# Fitting a helical minibinder to a LuxR-related regulator

How can two helices cover a greasy surface that has charges along its rim? That was the problem posed by this site on an Actinomycetes LuxR C-terminal-related transcriptional regulator. Its strands and helices offered nonpolar side chains to bury, while the polar groups nearby needed either partners or water.

Target sequence: MLEHTGLSRLRVGWEAEDGQLVVSVRDDGDGALFPQALAEYRLRERLAALGGGFTVEAVPGWGTSVTARFPLVLPPAPRPDVLRGLSDRELDVLTELARGRSNRDITARLHITEHTVKFHVANILSKLGVRSRGEAAAAARTAQL

Starting 71-residue binder: SPALIAAFIGAVISGIVDLANEYFRRRREEEERRDDREREREDRRYRERVRFIADVIRDLLREFARALRAQ

The two are predicted to dock like this:
């Protein structure tokens, strides 16, 4: 179900699709409005902690569009025996994911390579039975990590 | 005007909260196996989640409004 409203050159729409809340924000300007400022990075972390993300499309002469997606249903907290099945490194990485940190931030905090972070994230997804980094972060937050 | 922007954001947030609550109500009507305590816990969790989502979207809209005024 799609709903929307507008103010000046700003148009906002929202709908629920396939268990996700999808919110779109569009500016009808010349494409000069680029939400890549420091605030965008903080918003990206907060979205990731909720299991979501967003995309930005800015086309010169056609405006800027931002689409944010949030899973409406969180996976349950992992059972304690599943968490105990994680290695120490996997638990460290999962804890950082729950705090909304990027792979680059995790690399710096844990003193491992970005390649190694991606490897651990993939293993965490498999062991938790979730499909995305955002779902893993959300499950970890439900477990209060 | 600041009052008009605040009313616009409020209307958007209200619409999003209504949509999310309707989604959860429909989903729960399709589930028949849970007792009332489990439903209450799940409802609290979903309301809290909707509140956090609304907060993030409110901040996003404020950033867009701020950037638009700077032009």
């Amino acid at each position: 179900m799609l709903e929307h409203t507008g103010l000046s050159r700003l148009r906002v729409g929202w709908e629920a699709e396939d268990g996700q809340l999808v919110v779109s924000v569009r500016d009808d300007g010349d494409g000069a409005l680029f939400p890549q400022a420091l605030a965008e990075y903080r918003l990206r972390e907060r979205l990731a902690a909720l299991g979501g993300g967003f995309t930005v499309e800015a086309v010169p002469g056609w405006g800027t569009s931002v689409t944010a997606r949030f899973p409406l249903v969180l996976p349950p907290a992992p059972r304690p025996d599943v968490l105990r099945g994680l290695s120490d490194r996997e638990l460290d990485v999962l804890t950082e994911l729950a705090r909304g940190r990027s792979n680059r931030d995790i690399t710096a905090r844990l003193h491992i390579t970005e390649h190694t972070v991606k490897f651990h994230v993939a293993n965490i997804l498999s062991k938790l039975g979730v499909r995305s980094r955002g779902e893993a972060a959300a499950a970890a937050r439900t477990a209060q990590l | 005007s600041p009052a008009l922007i605040a009313a616009f954001i409020g209307a958007v947030i209200s619409g999003i909260v209504d949509l999310a609550n309707e989604y959860f109500r429909r989903r729960r009507e399709e589930e028949e196996r849970r007792d009332d305590r489990e439903r209450e816990r799940e409802d609290r969790r979903y309301r809290e989640r909707v509140r956090f989502i609304a907060d993030v979207i409110r901040d996003l809209l404020r950033e867009f409004a701020r950037a638009l005024r700077a032009q």

Nothing was measured at the bench: every structure and binding outcome came from a model. Each candidate was made from, and compared with, the best design so far, called the baseline. All mutations were in the binder, and target residues are labelled as such.

## 1. I53->L + A67->F

In the binder's second helix, I53 rested against target F70 and A67 grazed target L33. The predicted result was a large impairment of binding. The model could not place this candidate reliably. Either the altered branching at 53 or the bulk at 67 may have spoiled the fit.

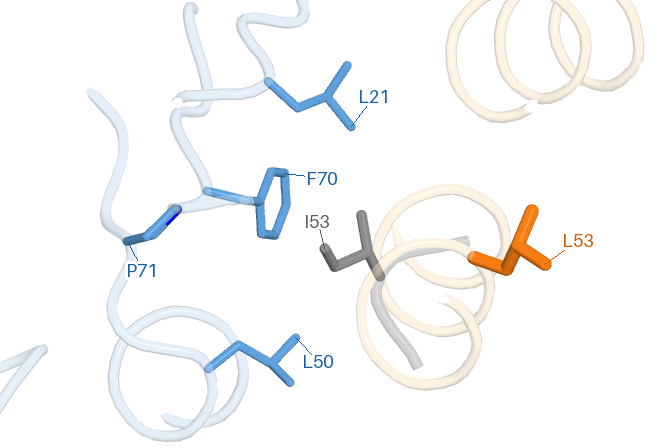
I53->L, overlaid on the earlier pose near target L50 and F70, with the old side chain gray, the new one orange and target residues blue. These views use one predicted model apiece and draw its polar contacts as dashes; the text counts only contacts that most of the models share.

## 2. F24->W + I53->Y + I57->F

F24, in the first helix, met target L72. I53 and I57 shared target F70, and I57 also reached target V23. Our model estimated that these mutations greatly diminished binding. No dependable pose emerged, perhaps because three larger side chains crowded the interface.

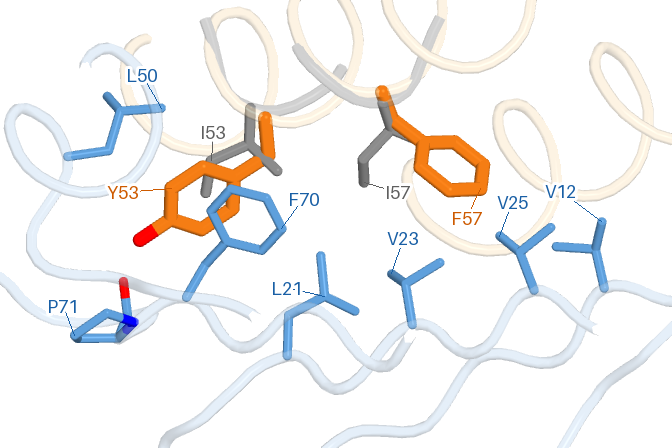
I53->Y + I57->F, overlaid on the earlier pose near target V23 and F70.

## 3. L19->M + Q71->L

L19 lay across target W14, E15 and A16, while the terminal Q71 brushed target R9 and L33. This candidate's affinity was estimated to be lower than the baseline's. M19 kept the same partners, and binder L68 and L71 both met target L33, so the contacts did not explain the decline.

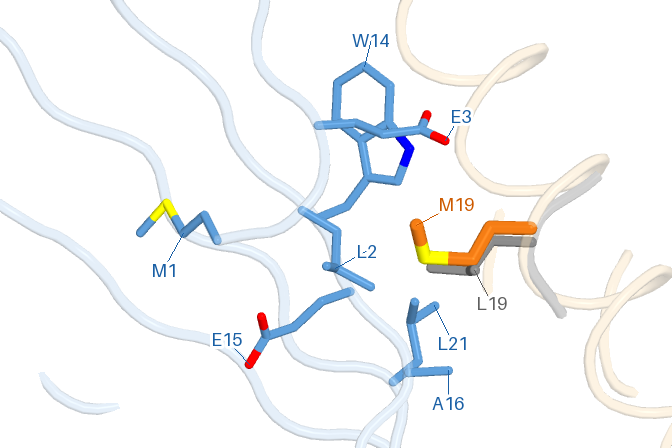
L19->M beside target W14, E15 and A16.

## 4. F8->L + A67->L + Q71->M

F8 covered target T5, G6, L7 and V12, whereas A67 and Q71 made only glancing contacts around target L33. What followed was a severe predicted impairment, with no trustworthy placement of the binder. Losing the broad ring at 8 was a plausible cause, as was enlarging position 67 again.

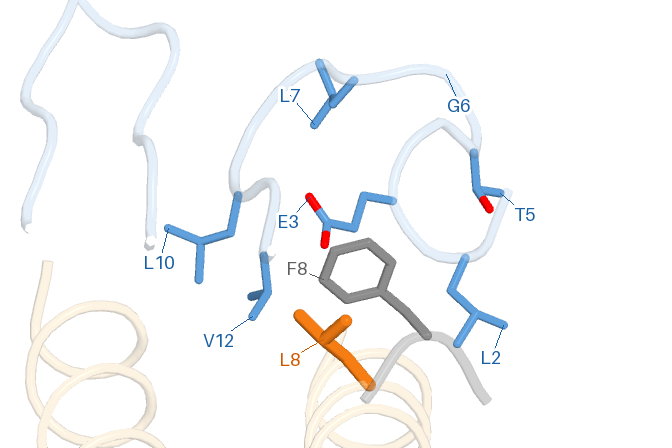
F8->L near target G6, L7 and V12.

## 5. A20->L + L68->R

A20 only just reached target L72, and L68 skimmed target R9 and D27. Our model estimated that the pair boosted binding, and it became the baseline. L20 now met target L21 and L72, and R68 lay against target L33. Some first-helix contacts disappeared, including the hydrogen bond from binder G15 to target W14. Leucine may have filled a nonpolar gap that alanine left open, though neither mutation was tried alone.

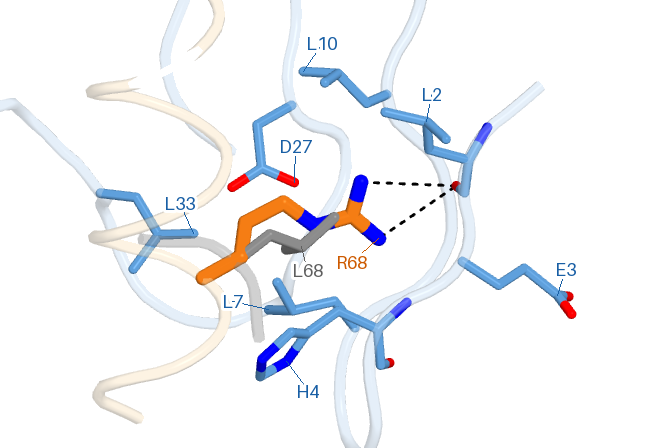
L68->R near target D27 and L33.

## 6. R41->M + R68->W

R41 had no lasting target partner, and R68 touched target L33. Affinity was estimated to be close to that of the baseline, which stayed in place. M41 found no partner either, and W68 met target L7 instead. Binder A67 gained target P35 while E63 lost target A39, suggesting an even exchange of contacts.

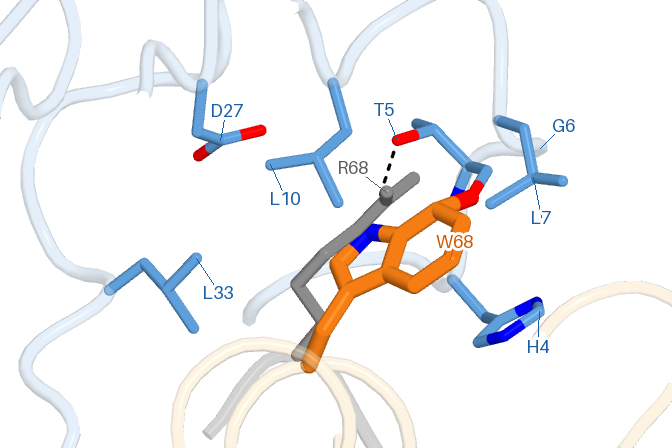
R68->W near target L7 and L33.

## 7. L19->I + I57->E

L19 sat on the target strand at W14 to A16, and I57 against target V23 and F70. The predicted consequence was a large impairment, and the pose became uncertain. Glutamate at 57 was the likelier culprit, since burying a carboxylate among nonpolar groups strips away its water and offers nothing in return.

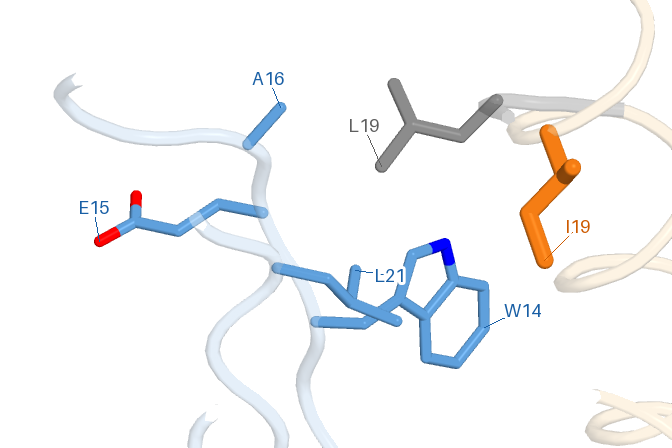
L19->I, overlaid on the earlier pose near target W14 and A16.

## 8. F24->V + R27->K

F24 leaned on target L72, and R27 grazed target V73. Our model estimated that binding diminished sharply. Neither replacement held a steady contact, although binder I16 regained target L21. Valine was probably too short to reach the target loop that the aromatic ring had covered.

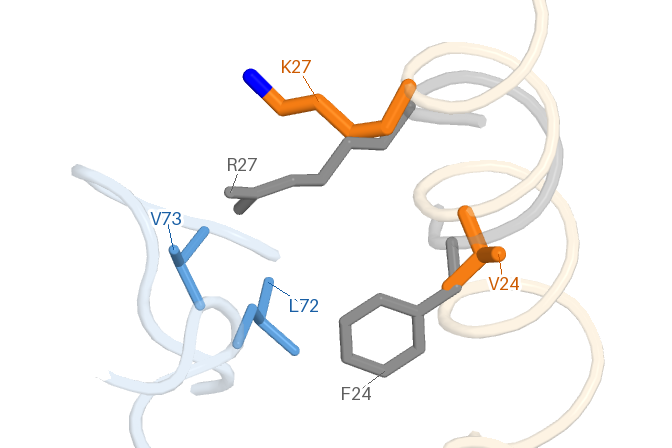
F24->V + R27->K beside target L72 and V73.

## 9. R45->V + D59->N

R45 lightly touched target T142 and Q144, while D59 formed a salt bridge with target R46. Estimated affinity fell far below the baseline's, and no reliable complex was found. Asparagine has aspartate's shape without its charge, so the salt bridge may have mattered. Valine, a poor helix former, could also have contributed.

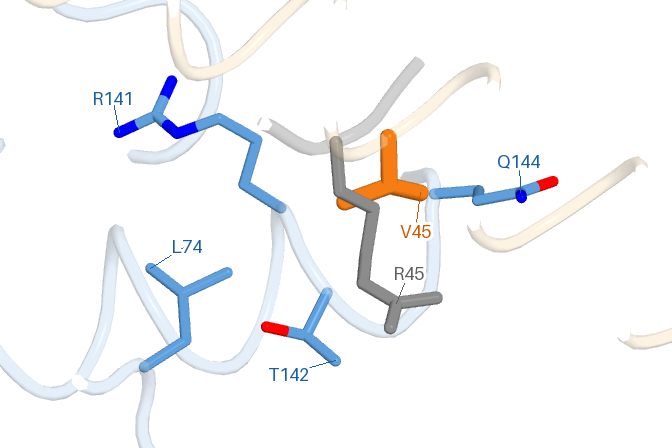
R45->V near target T142 and Q144.

## 10. I16->V + F64->K

I16 touched target W14, and F64 nestled among target L10, V25, D27, T64 and V66. Predicted binding suffered a large impairment. The model could not settle on a pose. Lysine would have put a charge where a ring had covered a mostly nonpolar patch, a cost that nearby target D27 apparently could not repay.

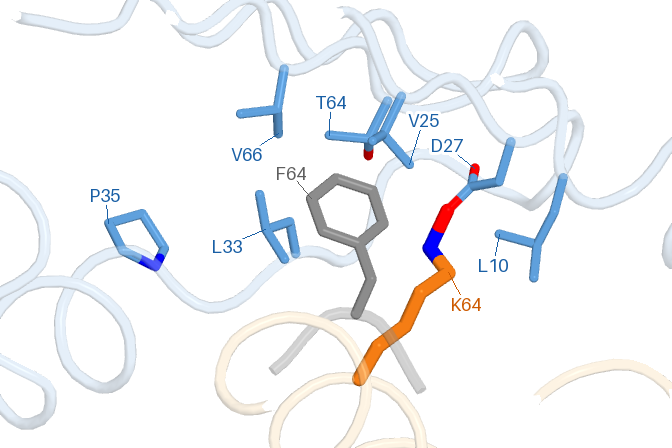
F64->K among target L10, V25, D27 and V66.

## 11. I16->V + E63->A

Again I16 started against target W14, while E63 touched target A39. Our model estimated that this pair boosted binding, making it the new baseline. V16 kept target W14, and A63 met target A37 and Y41. Binder D59 and R62 also gained target Y41, and F64 gained target F34. Trimming the glutamate may have let this stretch of the target settle closer. Since V16 was acceptable here, F64->K probably accounted for the previous result.

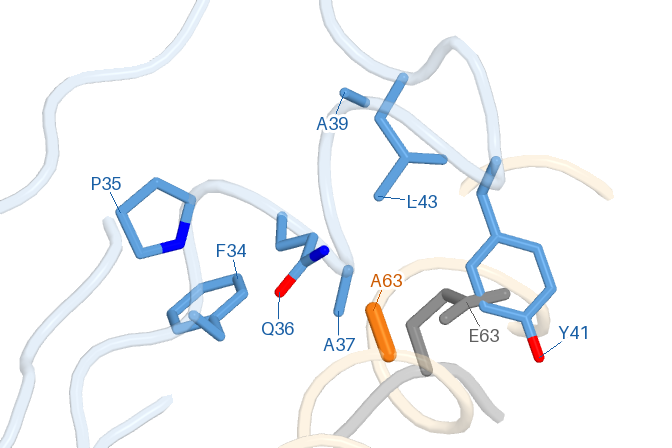
E63->A near target A37, A39 and Y41.

## 12. Y23->T + R66->S + R68->A

Y23 rested on target L72, R66 paired with target E40, and R68 sat near the like charge of target R9. Affinity was estimated to be lower than the baseline's. T23 made only faint contact, S66 and A68 made no steady ones, and binder L20 and F24 both lost target L72. Those losses probably outweighed any relief from repulsion.

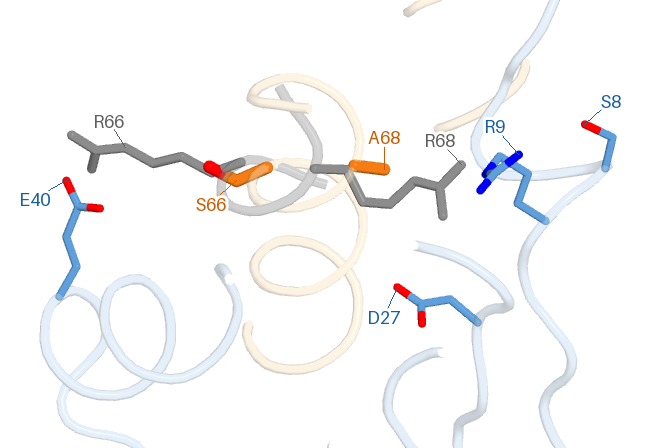
R66->S + R68->A near target E40 and R9.

## 13. R45->F + I53->W + R66->Y

R45 brushed target L74, I53 met target F70, and R66 bridged to target E40. A large impairment was predicted. Yet F45 engaged target L74, and W53 spread over target L50, F70, P71 and L72, so more contact did not guarantee a better fit. Tryptophan may have strained the interface, and Y66 gave up the salt bridge.

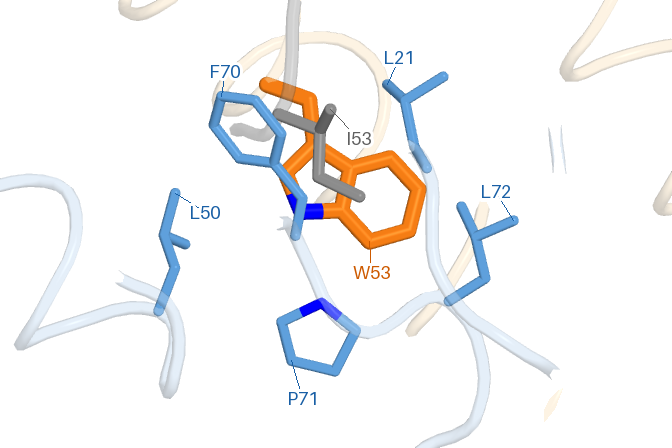
I53->W among target L50, F70, P71 and L72.

## 14. G15->A + V56->I

G15 skirted target W14, and V56 touched target R46 and F70. Our model estimated that binding was essentially unchanged, so the baseline stood. A15 gained target W14 and I56 added target L50, but binder V12 lost target V12 and binder L19 lost target W14. Gains and losses seemed to cancel.

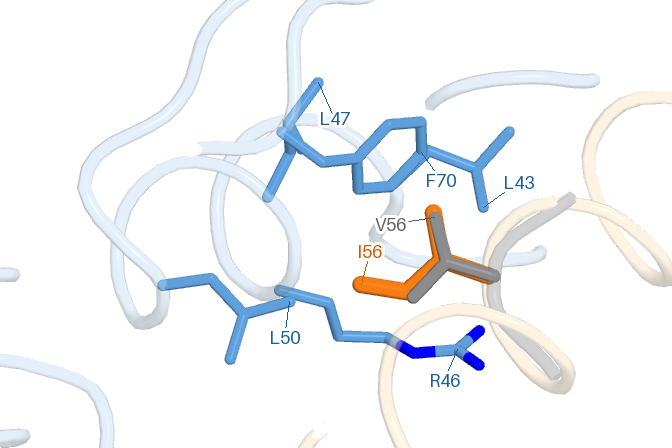
V56->I near target R46, L50 and F70.

## 15. L19->V + R41->L + Y46->F

L19 contacted target W14 and A16, R41 grazed target Q144, and Y46 had no steady partner. Estimated affinity remained near the baseline's, and the mutations were not kept. V19 retained both partners and added target L2, while L41 and F46 stayed unengaged. Even with G15's hydrogen bond restored and a salt bridge from binder R68 to target D28, no advantage appeared. Position 19 apparently could make do with a smaller side chain.

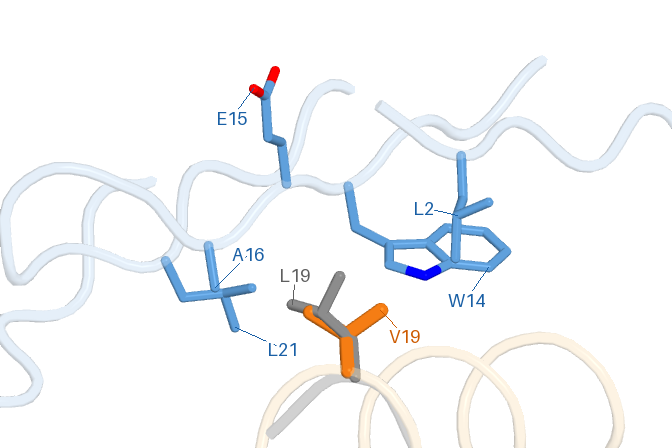
L19->V near target L2, W14 and A16.

## 16. F8->A + L20->V + F52->W

F8 covered target H4, G6, L10 and V12, L20 met target L21 and L72, and F52 lay on target L50. The predicted effect was a large impairment. V20 and W52 kept their partners, but A8 held none. That pointed to the missing ring, consistent with the earlier candidate carrying leucine at 8.

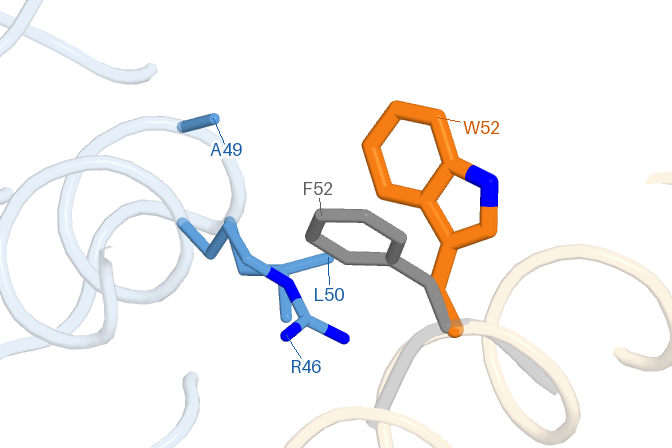
F52->W near target R46, A49 and L50.

## 17. F24->Y + E42->L + R62->E

F24 lay against target L72, E42 had no lasting contact, and R62 touched target Y41. Our model estimated that the trio boosted binding, and it became the baseline. Y24 kept the nonpolar contact and added a hydrogen bond to the backbone of target L72. L42 remained unengaged, and E62 still met target Y41. The new hydroxyl offered a plausible explanation, though its effect was not isolated.

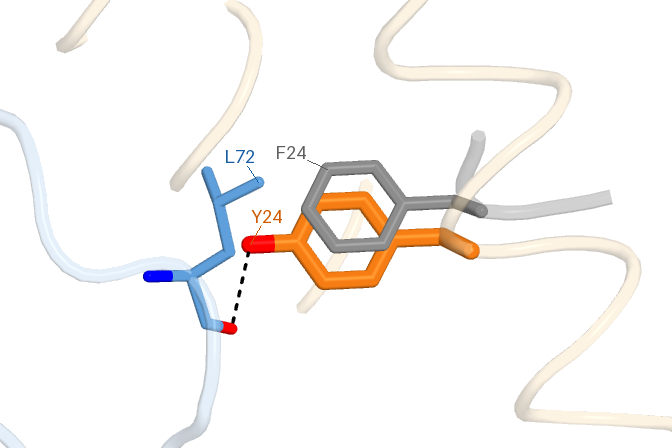
F24->Y beside target L72.

## 18. V16->M + V56->M

V16 touched target W14, and V56 touched target R46 and F70. This candidate's affinity was estimated to be below the baseline's. M16 added target L21 and V23, and M56 added target L47 and L50. However, binder L20 lost both partners and Y46 lost target L74. The longer side chains may have won contacts at their neighbours' expense.

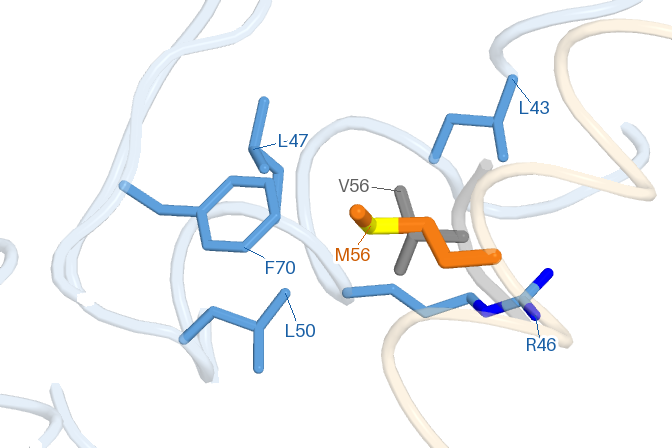
V56->M near target R46, L47, L50 and F70.

## 19. E48->A + F52->D

E48 formed a salt bridge with target R141, and F52 rested on target L50. No net effect on binding was predicted, and the baseline was retained. A48 lost the bridge, while D52 still touched target L50. Both positions may have been exposed enough to tolerate change, with nearby target R46 perhaps accommodating the aspartate.

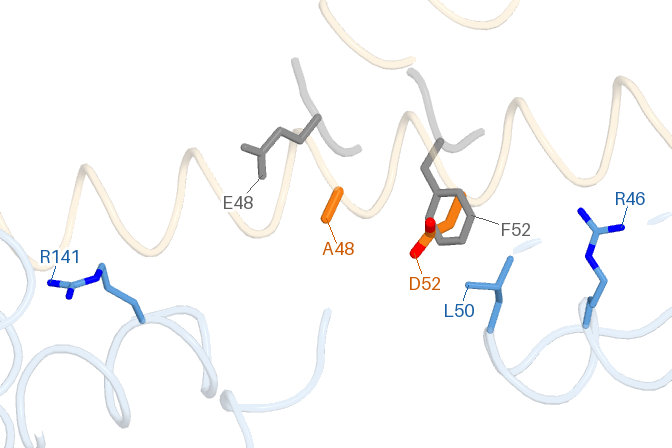
E48->A + F52->D near target R46, L50 and R141.

## What the predictions favor

The best design was candidate 17, carrying I16->V + A20->L + F24->Y + E42->L + R62->E + E63->A + L68->R. It was predicted to bind far better than the start, with a confidently modelled interface.

Final binder: SPALIAAFIGAVISGVVDLLNEYYRRRREEEERRDDRERERLDRRYRERVRFIADVIRDLLEAFARARRAQ

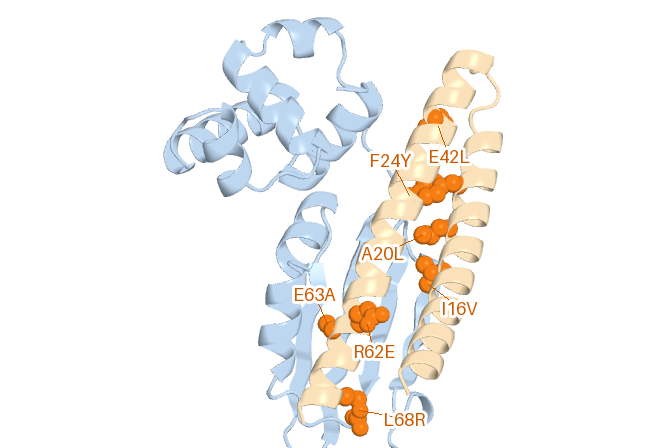
The final complex, with the target pale blue, the binder pale orange and side chains that differ from the start as orange spheres.

The predictions favored a nonpolar core of well-matched shapes. Binder F8 and F64 supplied rings over the target's strands, and I53 and I57 supplied branched side chains against target F70. Compact residues suited 16 and 56, and alanine suited 63 and 67. Around target L72, the favored arrangement was leucine at 20 and aromatic rings at 23 and 24, with Y24 bonding to the backbone.

At the rim, the favored design paired binder D59 with target R46, R66 with target E40, and R68 with target D27 and D28, although 68 also accepted tryptophan. Positions 41, 48 and 52 appeared forgiving. Because mutations came in groups, each assignment remained an inference. On that evidence, the changes to avoid were charges at 57 or 64, small side chains at 8 or 24, loss of the salt bridges at 59 and 66, and extra bulk at 53, 57 or 67.